Designing a helical minibinder for a Weissella IrrE N-terminal-like domain protein

This site posed the problem of covering a chemically mixed surface. Nonpolar side chains on the target's strands and loops lay beside lysines, aspartates and small polar groups, so a binder had to exclude water from some places while accommodating charges and hydrogen bonds in others. The target was an IrrE N-terminal-like domain-containing protein from Weissella, possibly just one domain of it, and the binder was a 67-residue minibinder.

Target sequence: MTDLINYLLFIAIRNDIKVVFSEDLDTYTPDLSVPSQRKVIINRNSNNNVSVAFRLAHELSHILFGSVEQNRVYAFSIGATKSSERIAHEQAMHIIAKYVFQDTPVEYRNYINFMESLGLPSYFEDMAREAVMQA

Starting binder: MTKEEIFEKFERKMKDADPKDEEKMAEALNEGVEWVPESDLDPEDQDQLIIEMYKFFNELKAKLAKQ

The predicted pose of the binder on its target:
């Protein structure tokens, strides 16, 4: 997991995105993207079972792949940007899968282990399988 | 503007928003966050101010959900 987080931080640096890990937010508070300032705030206190690595990739994807109209603050836009959330999930999985499976032939790739290592709930199964097979 | 002046302006705008209108509260947060780069704060203090604004927003939202 540490190598994956370092890889994602490298992507952030290469793309002029600042990543801030906060210890001051409530355990229920979602991570935040601020695309206009190219900043990502990750809640280190989060009680979310989804791994820090996936959450970081997700927030980075809002900045890397978001449109201007969709590049407002995402953390409080409940349901209003379902297409941007879908894109962010898909791109986060592609980024991580490309790193994880770069030297793994497709017949040896295990998308279930991929999901478990990232803490992804089962409703992501089809999306994760696609990203792992296409890595 | 000082850190305190920016936060007080943000706080007033957030409290003036209709508490039952989540879109207006979100707009107030976004506006406050956009004021931060216009300050003379160094980068680390700018980051912390954004976190404090976001913390205030989430605490207010949670408080209102209990009513």

Every structure and outcome here came from comparing computed interfaces, and none was measured. The binder met the target through helices 2 and 3. Each mutant was built on, and compared with, the best sequence so far, called the working design. Substitutions always refer to the binder.

Mutant 1. Predicted affinity after E34→P + Y54→K + K55→H + K61→E was greatly reduced. No reliable complex emerged. Binder Y54 had covered target L25, T29, P30 and L32 and hydrogen-bonded to the P30 backbone, while binder E34 and K55 had bonded to target S36 and the D24 backbone. Exchanging a packed ring for a charge, or putting proline inside helix 2, could each have been costly.

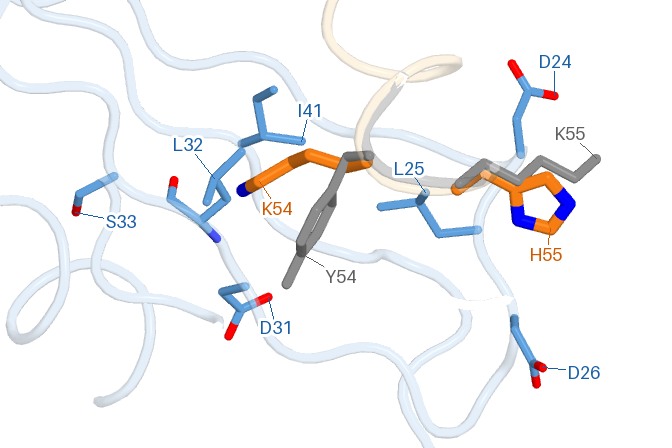
Y54→K and K55→H laid onto the earlier pose near target D24, L25 and L32, with old side chains gray, new ones orange and target residues blue. Only one of the repeated predictions is pictured each time, with dashes for its possible hydrogen bonds; some don't hold up in repeat predictions, and the text doesn't count them.

Mutant 2. Introduced into the working design, A26→E + N30→L + E34→R + F57→L produced a large loss in predicted binding. Binder E26 gained a salt bridge to target R72, and binder L30 spread across target N71, R72 and V73, but R34 gave up the hydrogen bond to target S36. Position 57 made no steady contact either way. Added contacts evidently did not guarantee a better interface.

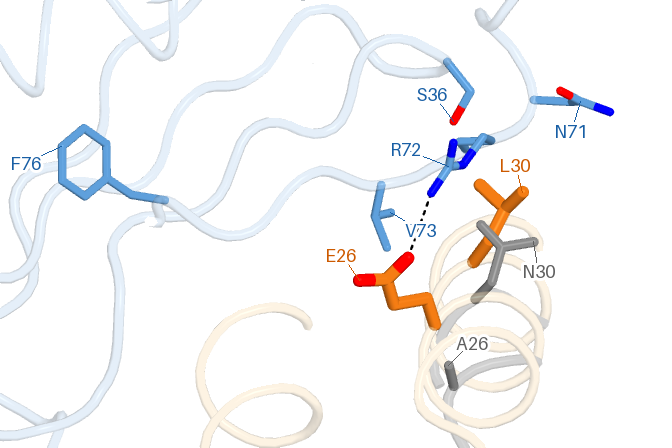
N30→L and A26→E with target N71, R72 and V73.

Mutant 3. With E22→P + E27→F + I51→V + F57→R, the binder was expected to be a much looser partner. Its placement became uncertain. Of the four original residues, only I51 had been well engaged, against target S22, L25 and I41. The other substitutions could have disturbed the binder's own fold, so the loss could not be pinned on valine.

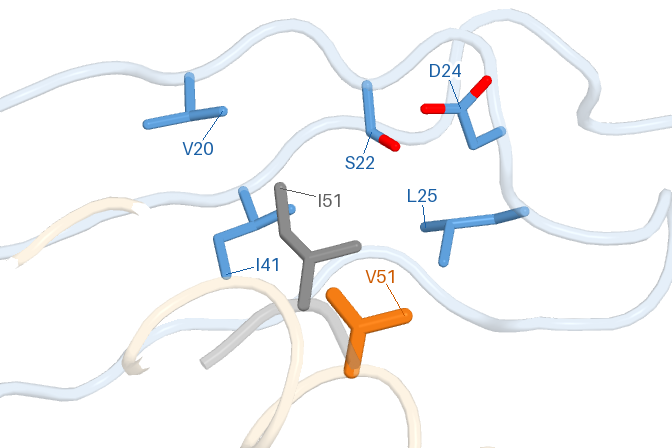
I51→V with target S22, L25 and I41.

Mutant 4. Computed affinity after L29→F + E59→R improved, and this became the working design. In helix 3, E59 had made no steady contact, whereas R59 formed a salt bridge with target D26. Reversing the charge near an acidic loop offered a plausible explanation. In helix 2, L29 had rested on target F76, while F29 only grazed target L32, so its contacts gave no clear reason for a gain.

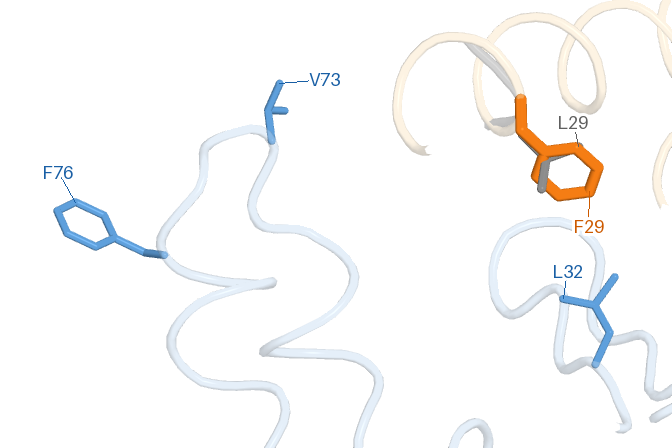
L29→F with target L32, V73 and F76.

Mutant 5. Adding E23→I + D47→A produced a steep loss in modelled binding. The binder had no dependable position on the target. E23 had lacked a steady partner, but D47, in helix 3, had formed salt bridges with target K18 and K39 and lain against target V20. Alanine could neutralize neither lysine, making it the likelier cause.

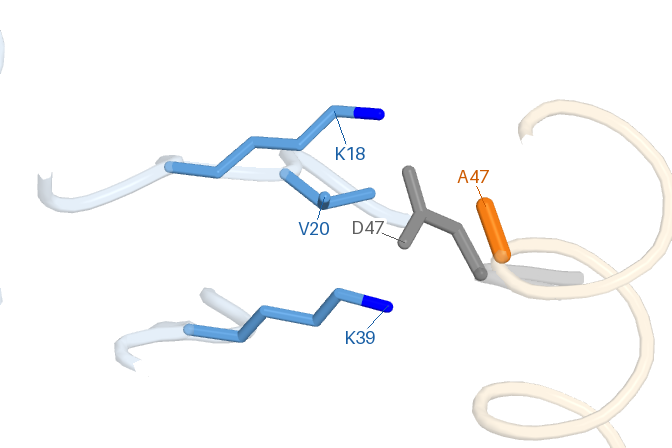
D47→A laid onto the earlier pose with target K18, V20 and K39.

Mutant 6. Given E23→Q + P37→V, the binder was predicted to hold the target far more loosely. Position 23 stayed out of contact, and valine still touched target Q37, as proline had. However, binder V33 lost its backbone hydrogen bond to Q37, and binder D47 lost its packing against target K18 and V20. Proline's rigid ring may have shaped helix 2 so that both contacts could form.

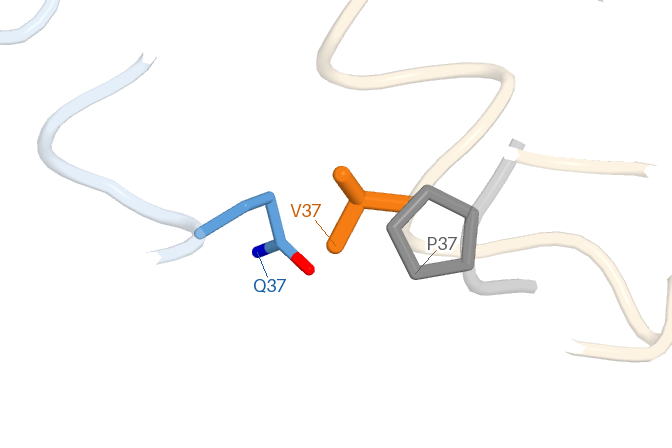
P37→V with target Q37.

Mutant 7. Predicted affinity after F29→L + P37→L fell sharply. No convincing arrangement was found. Leucine at 29 merely restored a residue with which the starting design had docked, so suspicion fell mainly on replacing the proline that lay against target Q37.

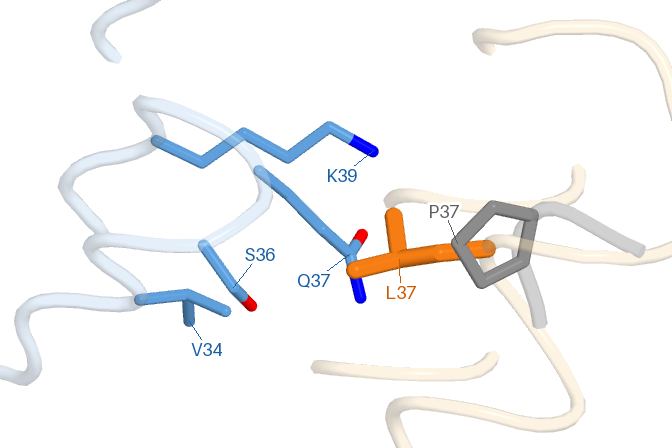
P37→L laid onto the earlier pose with target V34, S36, Q37 and K39.

Mutant 8. In the working design, E23→I + P37→N + Q46→W + Q48→Y caused a large loss in computed binding. The complex could not be modelled with confidence. Binder P37 had contacted target Q37, and binder Q48 had hydrogen-bonded to target D24; E23 and Q46 had no steady partners. The result fitted a role for proline, although two new aromatic rings confounded that reading.

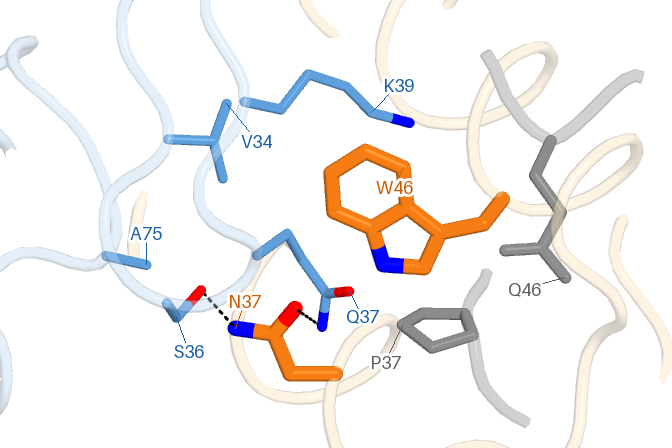
Q46→W and P37→N with target V34, S36, Q37 and K39.

Mutant 9. Carrying P43→E + D47→R, the binder was expected to be a far weaker partner. It found no trustworthy pose. P43 had only brushed target K18, whereas D47 had paired with both K18 and K39. Arginine would bring a positive charge to two lysines, presumably turning attraction into repulsion.

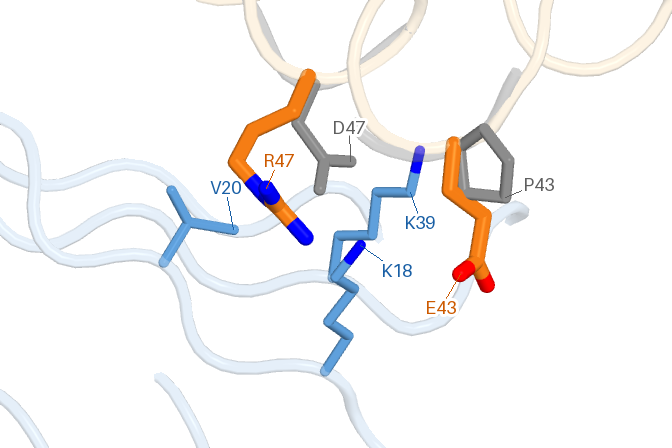
P43→E and D47→R laid onto the earlier pose with target K18, V20 and K39.

Mutant 10. Modelled affinity after Y54→N + R59→K was greatly reduced. The docking was too uncertain to yield new contacts. Lysine kept the charge that had paired with target D26, though with less reach. Asparagine was the more drastic change, probably too small and polar to replace tyrosine over target L25, P30 and L32.

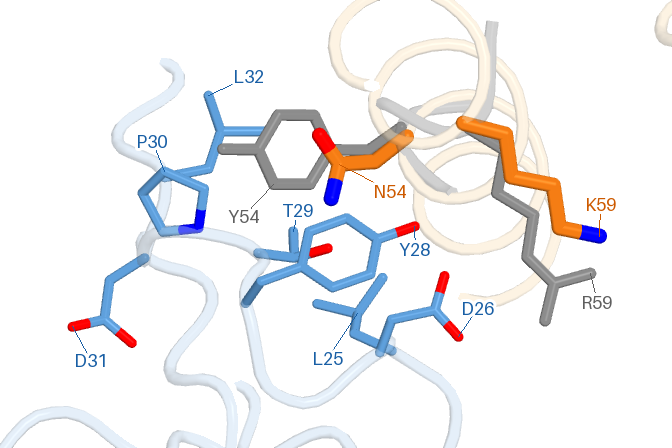
Y54→N and R59→K laid onto the earlier pose with target L25, D26, P30 and L32.

Mutant 11. Introducing Y54→I + K55→I produced a large loss in predicted binding. The binder shifted on the target. Of tyrosine's partners, I54 retained only target L32, and I55 touched target T29 instead of bonding to the D24 backbone. Binder N58 also left T29, and the salt bridge from binder R59 to target D26 broke. Hydrophobic bulk alone apparently could not hold this loop.

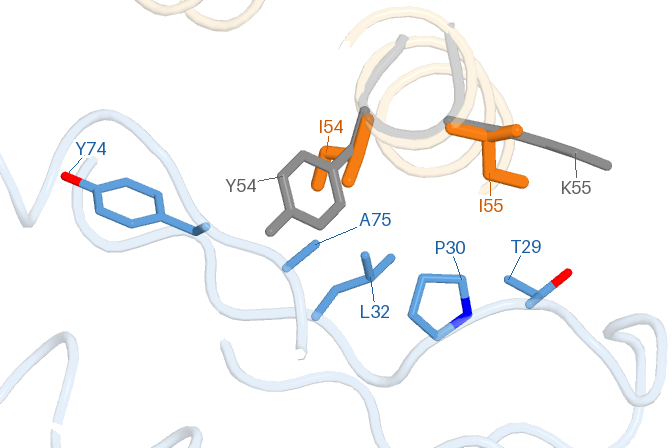
Y54→I and K55→I with target T29, P30 and L32, the old binder laid onto the new pose.

Mutant 12. With I50→N + R59→L, the target was predicted to find the binder a much looser partner. Position 50 traded packing on target I41 for a hydrogen bond to target Q37, and L59 lost the salt bridge to target D26. Binder K55 gained contact with target L25, but binder Q48 and N58 let go of target D24 and T29. The new interactions seemingly could not repay the lost nonpolar cover and ion pair.

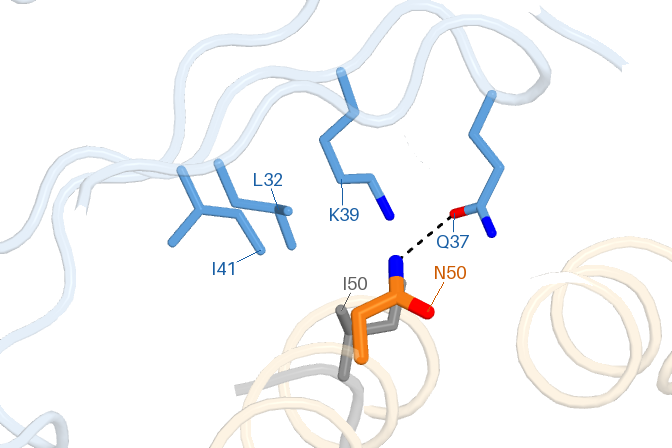
I50→N with target Q37, K39 and I41.

Mutant 13. Computed affinity after V33→L + I50→V was reduced, though less severely than in the earlier losses. Binder L33 preserved the backbone hydrogen bond to target Q37. V50, one carbon smaller than isoleucine, no longer packed on target I41 and only skimmed target L32, V34, Q37 and K39. Position 50 appeared to need more reach.

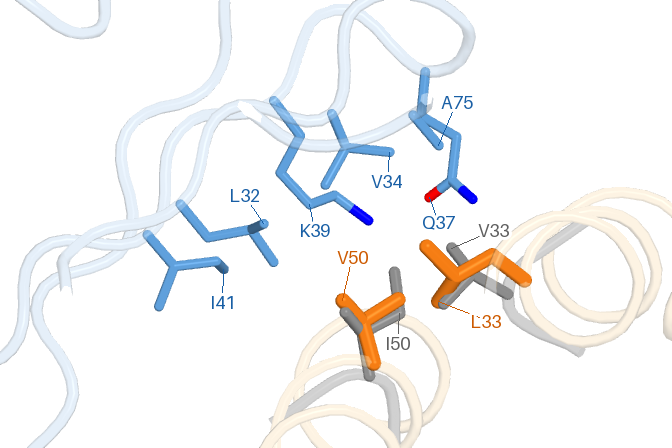
I50→V and V33→L with target L32, V34, Q37, K39 and I41.

Mutant 14. Placed in the working design, E34→Q + R59→Q produced a heavy loss in expected binding. Both substitutions removed a charge. The hydrogen bond from position 34 to target S36 and the salt bridge from 59 to target D26 faded to glancing contacts, while binder D47 and I51 lost their packing on target V20 and S22. Neutral amides probably made weaker anchors, although neither was tested alone.

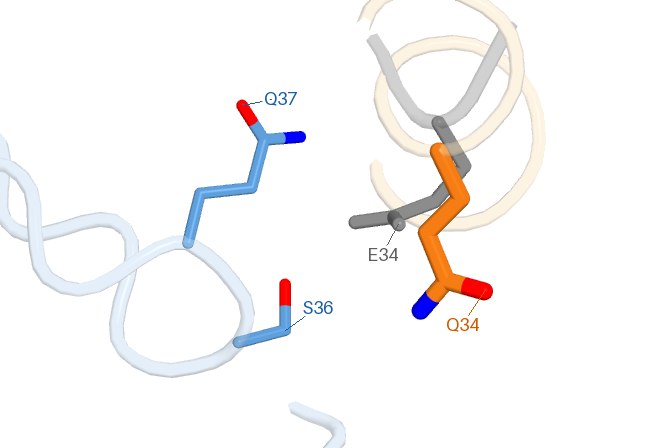
E34→Q with target S36 and Q37.

Mutant 15. With I50→V + I51→V, the binder was predicted to be a far looser partner. No well-defined complex remained. Both isoleucines had pressed on target I41, with I51 also reaching target S22 and L25. Shortening these neighbours together probably left that patch underfilled.

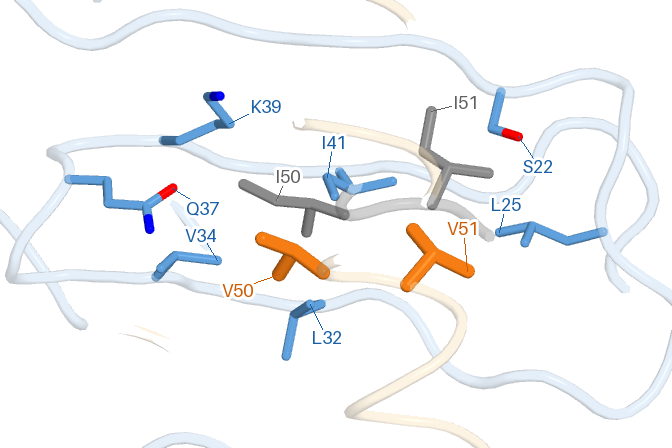
I51→V and I50→V with target S22, L25 and I41.

Mutant 16. Predicted affinity after E23→R + F29→L + D47→A + Y54→F dropped steeply. The binding geometry was again unresolved. Phenylalanine kept the ring but lacked the hydroxyl suited to bonding with the target P30 backbone. Because alanine also removed the charge facing target K18 and K39, the hydroxyl's own value remained unknown.

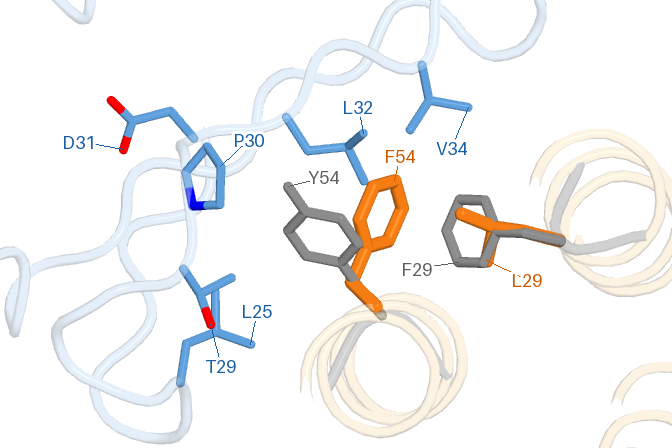
Y54→F and F29→L laid onto the earlier pose with target L25, T29, P30 and L32.

Mutant 17. Introduced into the working design, V33→I + P43→G + I50→L + I51→V produced a gain in predicted binding, and all four were kept. Binder I33 added packing on target V34 while retaining its backbone bond to Q37. L50 still covered target I41, V51 kept all of isoleucine's partners, and G43, like proline, only brushed target K18. Binder E34 gained a hydrogen bond to target Q37 and binder K55 met target L25, although binder Q48 lost its bond to target D24. Valine at 51 was thus acceptable in this setting, suggesting that mutants 3 and 15 had suffered from its companion substitutions.

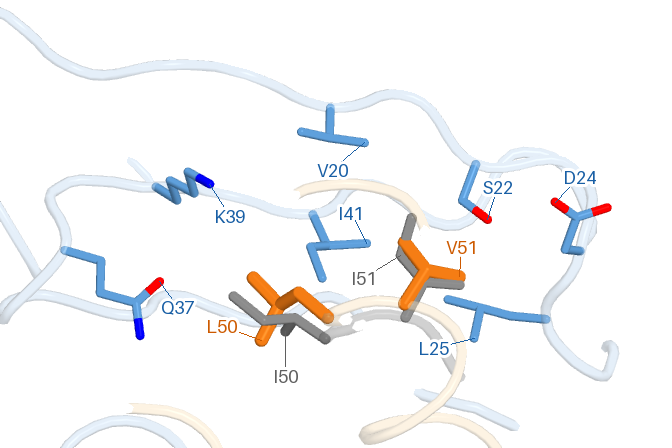
I51→V and I50→L with target S22, L25 and I41.

The best design overall was mutant 17, which differed from the start by L29→F + V33→I + P43→G + I50→L + I51→V + E59→R. It was predicted to bind far better than the starting binder, through a confidently modelled interface in which binder F29 and F57 also packed on target I78.

Final binder: MTKEEIFEKFERKMKDADPKDEEKMAEAFNEGIEWVPESDLDGEDQDQLLVEMYKFFNRLKAKLAKQ

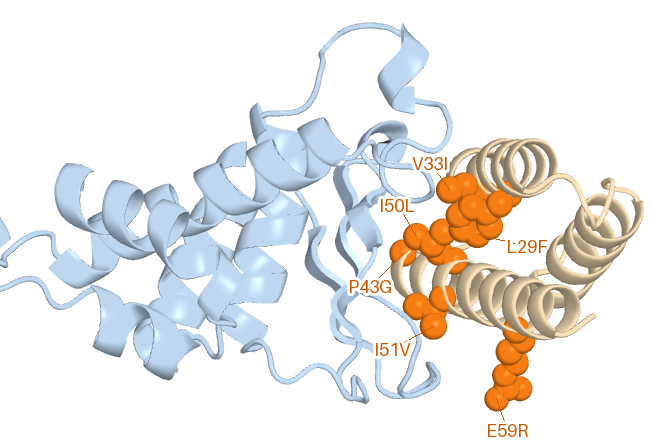
The whole final complex, with the target pale blue, the binder pale orange and side chains that differ from the start as orange spheres.

Since substitutions always came in groups, the preferences at single positions remained inferences. On helix 3, the predictions favored a nonpolar core: leucine or isoleucine at 50 against target I41, valine or isoleucine at 51 against target L25 and I41, and tyrosine at 54 across the target loop from L25 to L32. Around it they favored complementary polar groups: aspartate at 47 for target K18 and K39, lysine at 55 for the target D24 backbone, and arginine at 59 for target D26.

On helix 2, they favored isoleucine at 33 against target V34, glutamate at 34 bonding to target S36 and Q37, and proline at 37 against Q37. The models argued against a short or polar residue at 50, removing or reversing the charges at 34, 47 and 59, and replacing P37 or Y54.